The target was the arsenical resistance operon repressor ArsD of Escherichia coli: MKMLTVFDPAMCCSTGVCGSDVDQVLVNFSADVQWLKGRGVQIERYNLAHEPMSFVENEKAKAFLEASGAEGLPLLLLDGETVMAGRYPKRAELARWFGIPLEKVGLASTSCCGGKTSCC

The starting binder was an antibody Fv: VH: EVQLVQSGAEVKKPGSSVKVSCKASGGTFSNYSISWVRQAPGQGLEWMGGIIPVLKLLNYAQKFQGRVTITADESTSTAYMELSSLRSEDTAVYYCARWNLKYRPDDDSLPSWGQGTLVTVSS VL: NFMLTQPHSVSESPGKTVTISCTRSSGNIGGDDLYWYQQRPGSAPTTVIYRNDKRPSGVPDRFSGSIDSSSNSASLTISGLKTEDEADYYCQSEGPGPVELVFGGGTKLTVL

This is the structural model for those sequences.
Amino acid sequence: MKMLTVFDPAMCCSTGVCGSDVDQVLVNFSADVQWLKGRGVQIERYNLAHEPMSFVENEKAKAFLEASGAEGLPLLLLDGETVMAGRYPKRAELARWFGIPLEKVGLASTSCCGGKTSCC
Amino acid sequence: EVQLVQSGAEVKKPGSSVKVSCKASGGTFSNYSISWVRQAPGQGLEWMGGIIPVLKLLNYAQKFQGRVTITADESTSTAYMELSSLRSEDTAVYYCARWNLKYRPDDDSLPSWGQGTLVTVSS
Amino acid sequence: NFMLTQPHSVSESPGKTVTISCTRSSGNIGGDDLYWYQQRPGSAPTTVIYRNDKRPSGVPDRFSGSIDSSSNSASLTISGLKTEDEADYYCQSEGPGPVELVFGGGTKLTVL
Repeated sequence: MKMLTVFDPAMCCSTGVCGSDVDQVLVNFSADVQWLKGRGVQIERYNLAHEPMSFVENEKAKAFLEASGAEGLPLLLLDGETVMAGRYPKRAELARWFGIPLEKVGLASTSCCGGKTSCC
Repeated sequence: EVQLVQSGAEVKKPGSSVKVSCKASGGTFSNYSISWVRQAPGQGLEWMGGIIPVLKLLNYAQKFQGRVTITADESTSTAYMELSSLRSEDTAVYYCARWNLKYRPDDDSLPSWGQGTLVTVSS
Repeated sequence: NFMLTQPHSVSESPGKTVTISCTRSSGNIGGDDLYWYQQRPGSAPTTVIYRNDKRPSGVPDRFSGSIDSSSNSASLTISGLKTEDEADYYCQSEGPGPVELVFGGGTKLTVL
């Protein structure tokens, strides 16, 4: 089973909700993480503000910070190998990494009409 | 036991710069962060910025961005804070504090504070 | 970012109990570790409470810390108040950025 390790930028919490401050990308990613955990996927997240020692102890995270700085985060490792940096993956990308089938509504559409997924 | 020893008091003219040192005697900066905090006369504690030397990671308070430079020399276990373009409102006691990055339930996880460095800015 | 608000001053008589509040403006008070410092004139701050409610070795057990999620605040409680407790008290939270510290404005405790 593949393991995803996520090195988050500094934030007051990983959910993306810090009182009145809401980061929708982080809210969506946190929901996707719970969706994956519900399927038995191993996922670890480390927050630079609260868990800096986890960055020190991971050689890829340490080297990444030295090369790119904290503004280059997030850093995502799949089985210890870099698969993404600088943004969070969408659910479809996560599904591909873990071999999870997407329902047909998540597949590419041949149409571009008003309804989003079935129109072009 | 680790003590943080800061450089001595300084008197500066407006428009000049000051560089305060903070040496960790009997210890290292491995697994530590160093923060700089100032306190103007009769005022509260104000965070200026900090560094995690092993990660080469810096963060500055927005108020001081562009005027403050924080560095560390791991070989001498010494951190530095330099404040440029000094004004009279920069008159304060400047503290360094060191925080252990490892989780420990004992007193070794407490911050260590330097003794403070008085910087007086006057014409 | 968030702010921590403390009363400017509190006073109480020796032997009584005083509580100093520390209210967080946004986000959850318990989401970041919170510290309490005592500072006497001319001295560096010293820690009396760390990680919300823990007491360093050598700090009397009449000092206690607590978190109240419903008011989004922390409290430092000093029971059996002594004249030597007269000092400035600061709460401090870890901030959202790396190495960031957020301090309350400080509370002058007077023991009458």

The site combined a helical surface of ArsD with neighbouring loops. With residues numbered sequentially along each chain, heavy-chain L55 lay against target F55, V56, K62 and L65, flanked by heavy-chain V54 on target V56 and heavy-chain L57 on target L48. Heavy-chain N31, I52, L101 and K102 gathered around target P52 and M53. Light-chain D32, P96 and P98 met the target loops at A10 to C12, L48 and H50.

All structures and binding outcomes described here were computed by prediction, not measured. Each design was made from the running best, initially the starting binder, and compared with it.

## Design 1

Heavy-chain L101W with light-chain P96V was predicted to destabilize the complex. The leucine had rested on target P52 and M53, while the proline had touched target C12 and shared a backbone hydrogen bond with M11. The variant could not be placed reliably, so neither swap could be singled out.

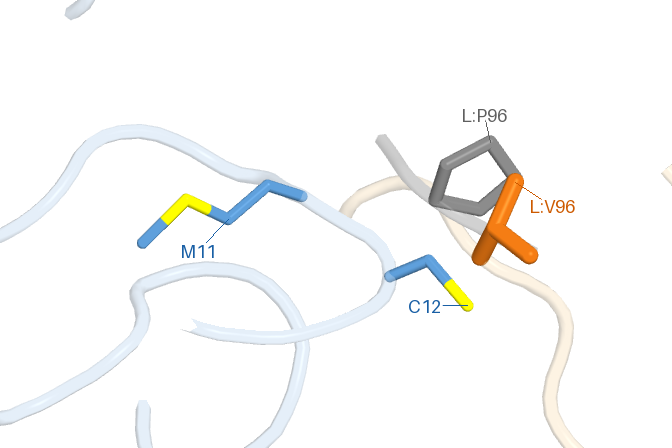
Light-chain P96V beside target M11 and C12, with the old side chain gray, the new one orange and the target's residues blue. Each close-up shows one of several predicted models, with close polar atoms joined by dashes; the text follows the consensus of the predictions, so the two can differ.

## Design 2

The heavy-chain swaps K56R and L57I gave a predicted loss. Beforehand, the lysine had grazed target E66 and the leucine had packed against target L48. Both swaps preserved chemical class, which suggested a sensitivity to shape, but the new pose was too uncertain to confirm this.

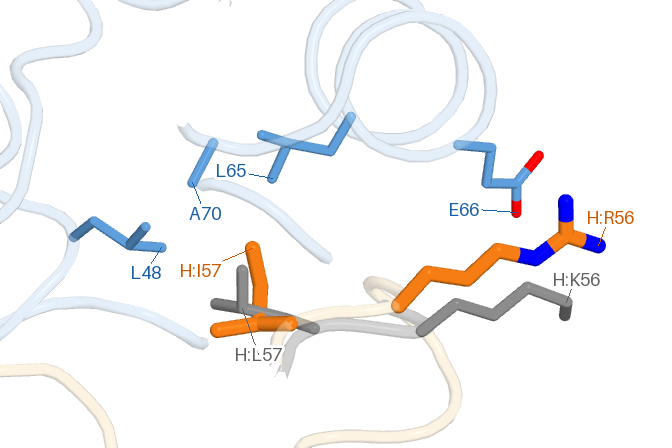
Heavy-chain L57I and K56R with target L48, L65, E66 and A70.

## Design 3

Combining heavy-chain K102Y with light-chain G27Y and P96I proved inferior by the score. The original residues had, respectively, contacted target M53, brushed G19 and engaged M11 and C12. Added bulk may have been hard to accommodate, although no dependable binding geometry emerged.

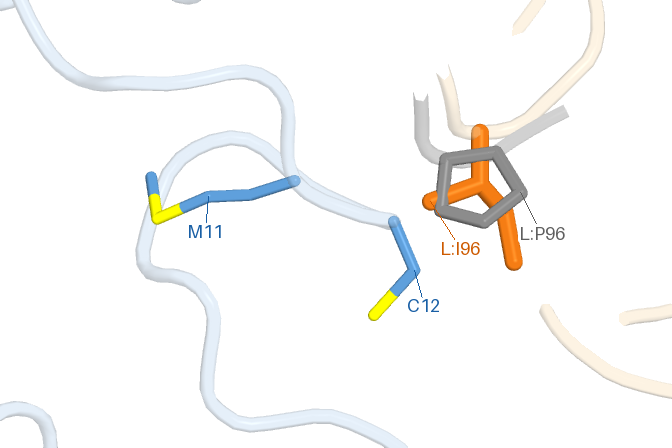
Light-chain P96I near target M11 and C12.

## Design 4

Light-chain G31D and L34V left the modelled interface about as good as before and were not kept. The aspartate only skimmed target H50, and neither residue at position 34 made steady contact. Elsewhere, heavy-chain K56 gained a salt bridge to target E66, while light-chain P96 lost its packing against target C12.

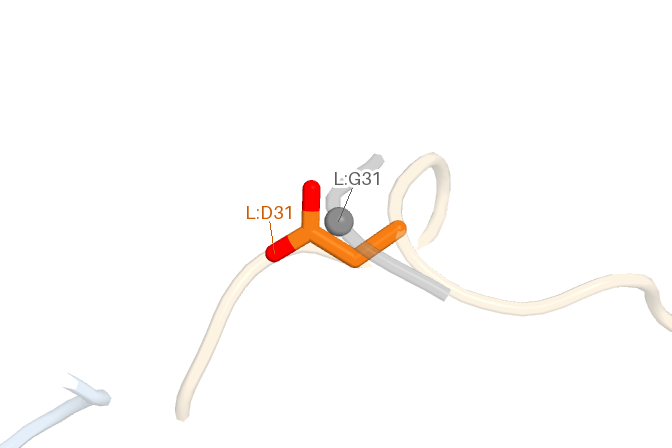
Light-chain G31D, with no target residue close enough to draw.

## Design 5

With light-chain G31Q and D32T, predicted stability hardly changed, and the running best stood. The glutamine lightly touched target C12, C13 and C18, and the threonine replaced a hydrogen bond to target H50 with packing. New contacts, including a salt bridge from heavy-chain K56 to target E66, may have compensated for that bond.

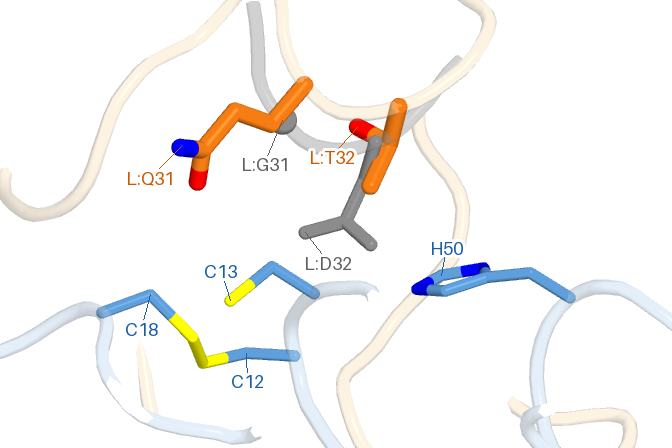
Light-chain D32T and G31Q with target C12, C13, C18 and H50.

## Design 6

After heavy-chain K102W and light-chain G27T, the modelled interface deteriorated. The lysine had lain against target M53 and the glycine near target G19, but their replacements could not be located with confidence. Design 3 had altered both positions too, leaving it unclear which was sensitive.

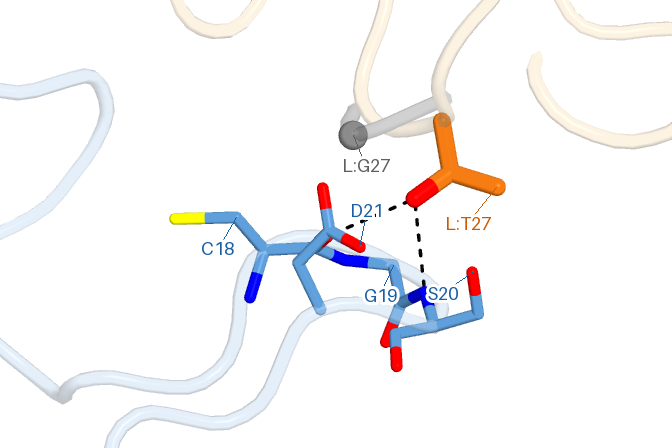
Light-chain G27T alongside target C18, G19, S20 and D21.

## Design 7

The light-chain swaps G31D, D32N and P96G produced a predicted gain and were carried forward. In the new running best, light-chain D31 packed against target C13. Light-chain N32 retained a hydrogen bond to target H50 and added one to the backbone of C12, plausibly because an amide can donate as well as accept. The glycine gave up packing on target C12 but preserved the backbone bond to M11. The individual contributions were not separated.

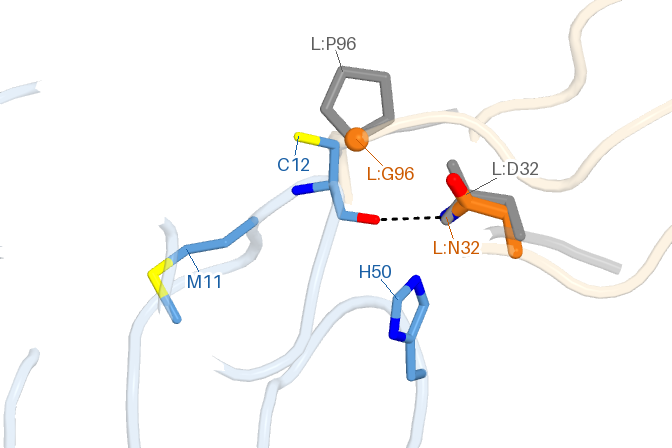
Light-chain P96G and D32N with target M11, C12 and H50.

## Design 8

Heavy-chain L55W and L57F, together with light-chain G95Y, were predicted to destabilize the complex severely. The leucines had covered the target patch running from L48 to L65, and the glycine had just reached target A49. Three aromatic side chains may have overcrowded the site, though there was no trustworthy pose to inspect.

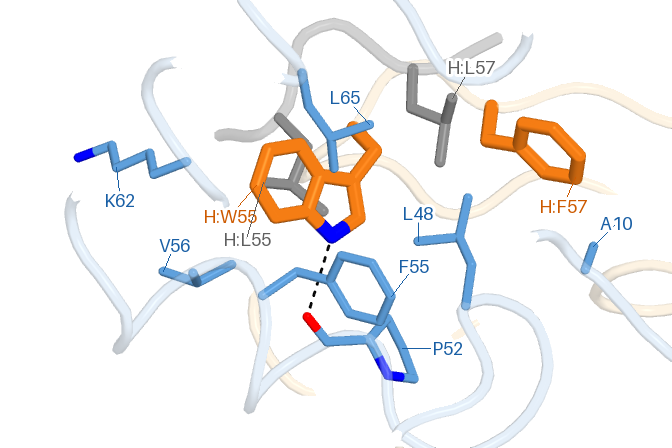
Heavy-chain L55W and L57F with target A10, L48, P52, F55, V56, K62 and L65.

## Design 9

With heavy-chain N31K and Y103R, the modelled interface improved greatly, and this became the running best. Whereas the tyrosine had made no steady contact, the arginine packed against target M53, made a backbone hydrogen bond to S54 and formed a salt bridge with E57. The lysine, like the asparagine before it, touched target M53.

Heavy-chain K102 also gained a backbone bond to target M53, and heavy-chain K56 and P105 settled against target E66 and H50, respectively. Positive charge probably suited the surroundings of target E57, but the gain belonged to the pair of swaps.

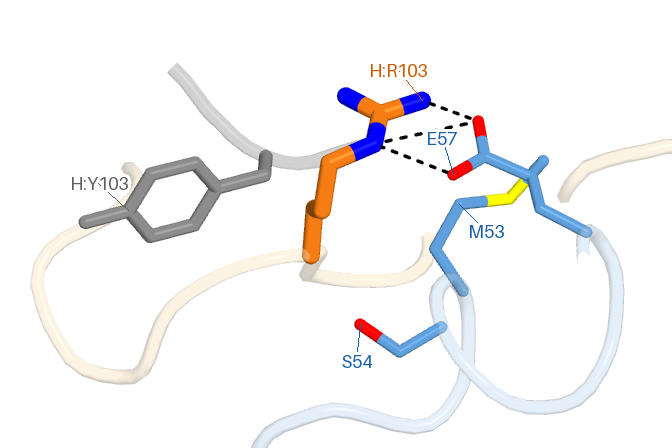
Heavy-chain Y103R beside target M53, S54 and E57.

## Design 10

Pairing heavy-chain K102Q with light-chain N32Q brought a large predicted loss. The pose shifted, and the light-chain glutamine left target C12 to bond with H50 and the backbone of C119. Heavy-chain Q102 lacked the backbone bond to target M53, and heavy-chain R103 lost its hold on target M53 and S54. The new contacts apparently could not replace those along the helix.

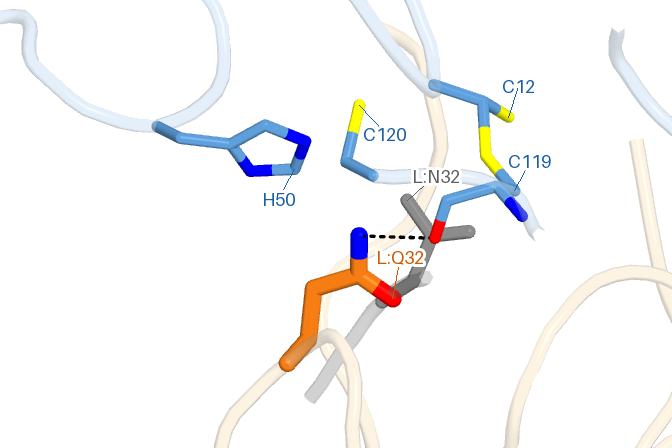
Light-chain N32Q with target C12, H50, C119 and C120.

## Design 11

A design bearing heavy-chain V54W and L57V was far inferior by the score. The tryptophan reached target K62 as well as V56, but the shorter valine scarcely met target L48. Light-chain P98 also lost its packing there, and the salt bridge from heavy-chain K56 to target E66 disappeared. Uncovering target L48 may have cost more than the larger ring supplied.

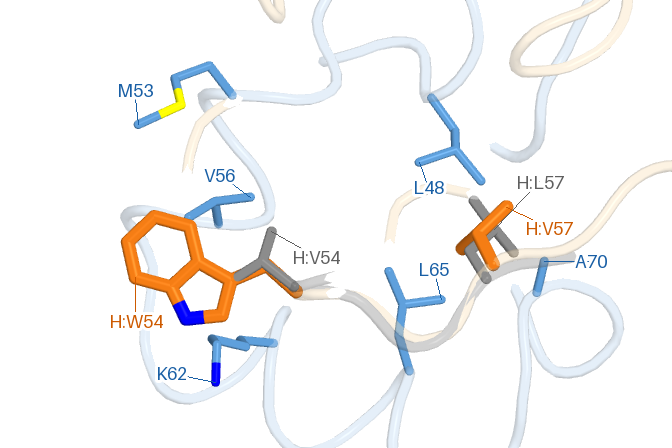
Heavy-chain V54W and L57V with target L48, M53, V56, K62, L65 and A70.

## Design 12

Heavy-chain K56H with light-chain D31M and G97M was roughly equivalent by the score and was not adopted. The histidine stayed against target E66 without the salt bridge. Light-chain M31 packed against target C13, previously only brushed, while light-chain M97 remained marginal to target A10 and A49. Small gains and losses may have cancelled.

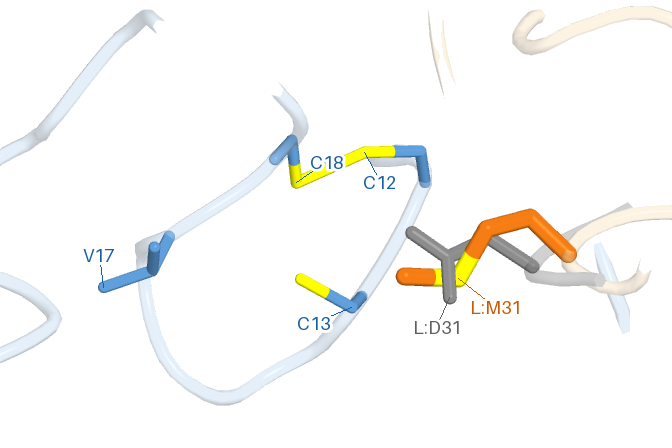
Light-chain D31M near target C12, C13, V17 and C18.

## Design 13

Under the heavy-chain swaps K31F, L55Q and P105S, the modelled interface deteriorated sharply. The lysine had contacted target M53, the leucine the patch around target F55, and the proline target H50 and E51. Placing a polar amide on a largely hydrophobic patch was one plausible cause, but the resulting pose was unreliable.

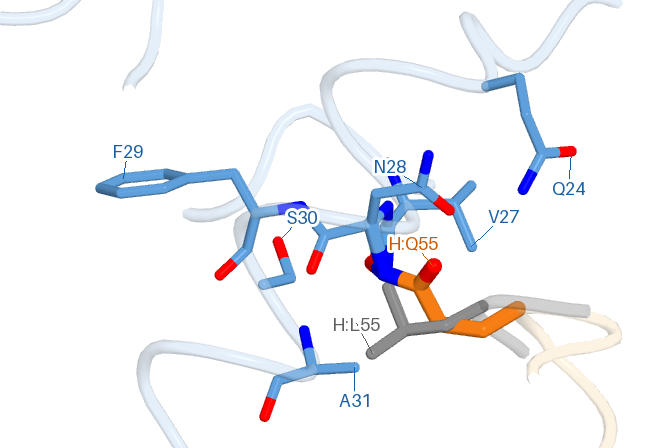
Heavy-chain L55Q, with the old binder laid onto the new pose, and target Q24, V27, N28, F29, S30 and A31.

## Design 14

Two reversions, heavy-chain K31N and light-chain G96P, led to a large predicted loss. The proline touched target C12 but lacked the glycine's backbone bond to M11. Although the asparagine still met target M53, heavy-chain K102 lost its backbone bond to that residue and heavy-chain R103 its packing. The disturbance thus extended beyond the swapped positions.

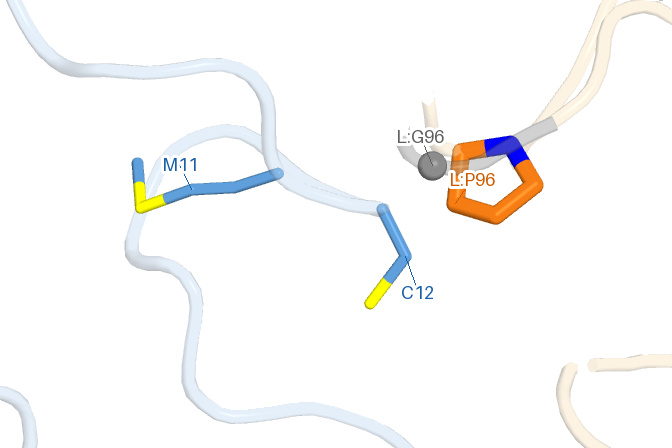
Light-chain G96P beside target M11 and C12.

## Design 15

The reversions heavy-chain R103Y and light-chain N32D and G96P were predicted to leave stability about the same, so the running best was retained. The tyrosine packed against target M53 and E57, with a hydrogen bond to E57 replacing the salt bridge. The aspartate bonded to target H50, and this time the proline kept the backbone bond to target M11.

Neither the arginine nor the glycine was therefore indispensable. Comparison with design 14 suggested that heavy-chain K31 mattered, although no design isolated it.

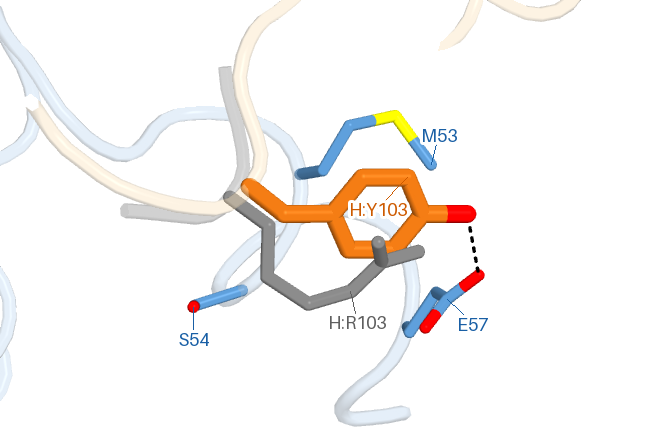
Heavy-chain R103Y with target M53, S54 and E57.

## Design 16

Heavy-chain K56S and P105L were predicted to destabilize the complex markedly. The short, neutral serine lost both packing and the salt bridge at target E66, and the leucine abandoned the proline's contacts with target H50 and E51. Heavy-chain K102 and R103 also lost their backbone bonds. Since design 12 had tolerated losing that salt bridge, a change in the loop shape imposed by proline was a plausible explanation.

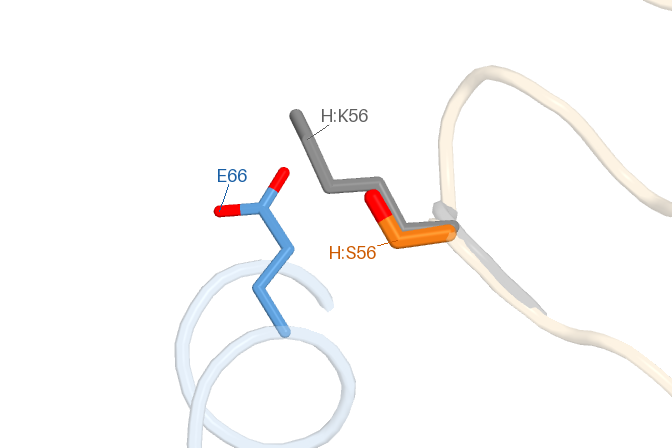
Heavy-chain K56S next to target E66.

## Design 17

Heavy-chain L55I with light-chain S26N was inferior by the score. Where leucine had spanned target F55, V56, K62 and L65, isoleucine packed only against V56, and neighbouring heavy-chain K56 lost its hold on target E66. The light-chain position stayed peripheral, near target S20. Branching closer to the backbone may have fitted the helical patch less well.

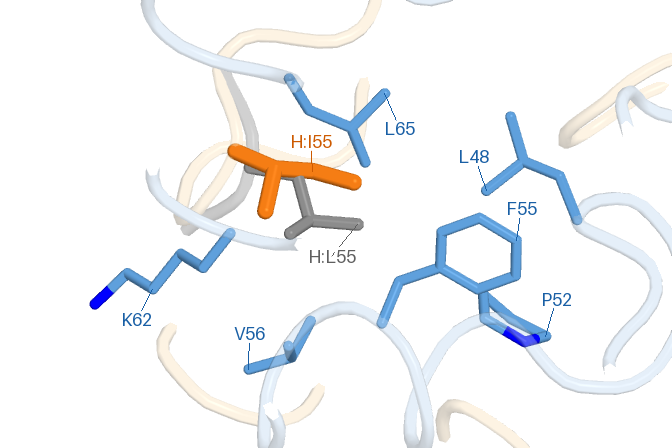
Heavy-chain L55I among target L48, P52, F55, V56, K62 and L65.

## Design 18

Heavy-chain N100K and light-chain P98I yielded a slight predicted gain, and both entered the running best. The heavy-chain position had no steady target contact before or after, and the isoleucine lay against target L48 as the proline had. Heavy-chain K56 and P105 lost packing against target E66 and H50, respectively. The contacts did not explain the gain.

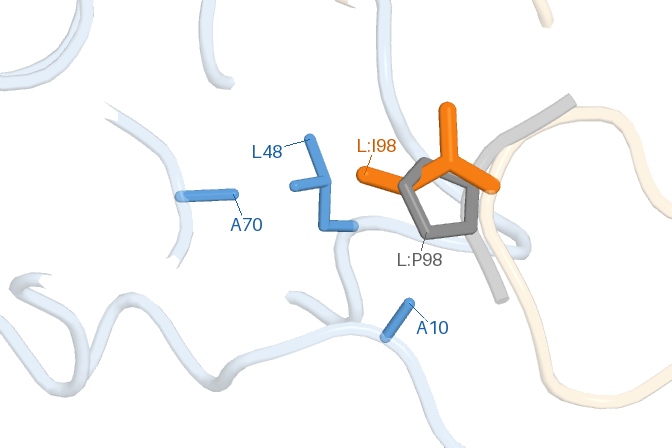
Light-chain P98I with target A10, L48 and A70.

## Design 19

Following heavy-chain L55F and light-chain G96L, the modelled interface deteriorated substantially. The phenylalanine kept the same target partners, but heavy-chain V54 lost target V56, and heavy-chain L57 moved from target L48 to L65, G69 and A70. The light-chain leucine lacked the backbone bond to target M11. Either displacement by the ring or loosening of the loop could have been responsible.

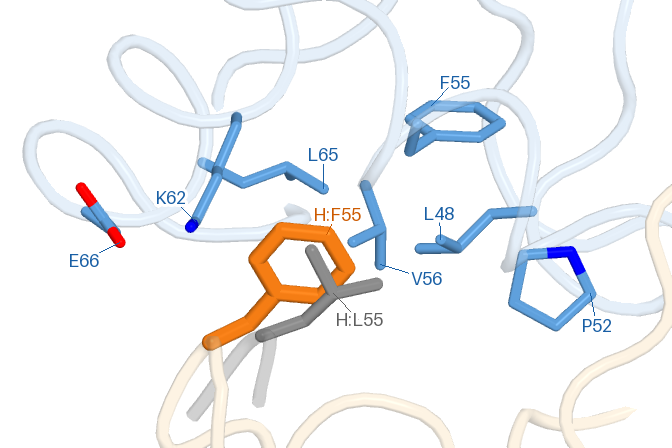
Heavy-chain L55F among target L48, P52, F55, V56, K62, L65 and E66.

## The overall best design

Design 18 was the best overall, far superior to the start by the score and with a confidently predicted interface. It carried heavy-chain N31K, N100K and Y103R, and light-chain G31D, D32N, P96G and P98I.

Its sequence was: VH: EVQLVQSGAEVKKPGSSVKVSCKASGGTFSKYSISWVRQAPGQGLEWMGGIIPVLKLLNYAQKFQGRVTITADESTSTAYMELSSLRSEDTAVYYCARWKLKRRPDDDSLPSWGQGTLVTVSS VL: NFMLTQPHSVSESPGKTVTISCTRSSGNIGDNDLYWYQQRPGSAPTTVIYRNDKRPSGVPDRFSGSIDSSSNSASLTISGLKTEDEADYYCQSEGGGIVELVFGGGTKLTVL

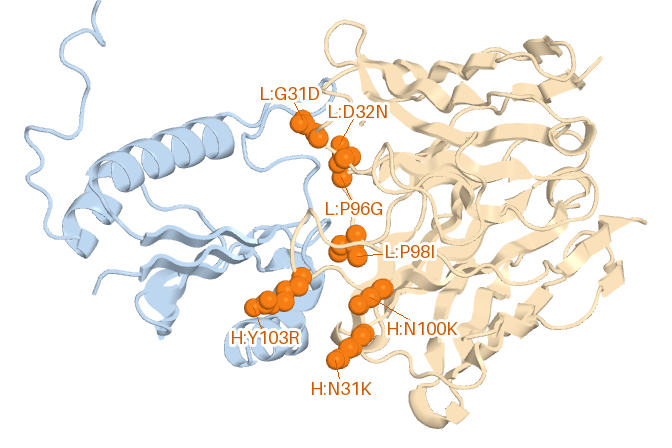
The final complex, with the target pale blue, the binder pale orange and side chains that differ from the start as orange spheres.

On the hydrophobic surface of ArsD, the predictions favored moderately sized aliphatic side chains: heavy-chain V54 on target V56, heavy-chain L55 across target F55, V56, K62 and L65, and heavy-chain L57 with light-chain isoleucine or proline at 98 on target L48. Around target E51 to E57, they favored heavy-chain K31, L101, K102 and P105, with arginine or tyrosine at 103 positioned to bond to target E57. At the target loops, they favored asparagine or aspartate at light-chain 32 for target H50, and glycine at light-chain 96 for the backbone bond to target M11, which proline kept only in some settings.

Because every design combined swaps, the changes to avoid were inferred from groups. Predicted losses accompanied every replacement of heavy-chain V54, L55, L57, L101, K102 or P105, whether aromatic, polar or conservative, every replacement of light-chain G27, and every branched side chain at light-chain 96. Overall, the predictions favored preserving the aliphatic core and backbone hydrogen bonds while adjusting the polar residues around them.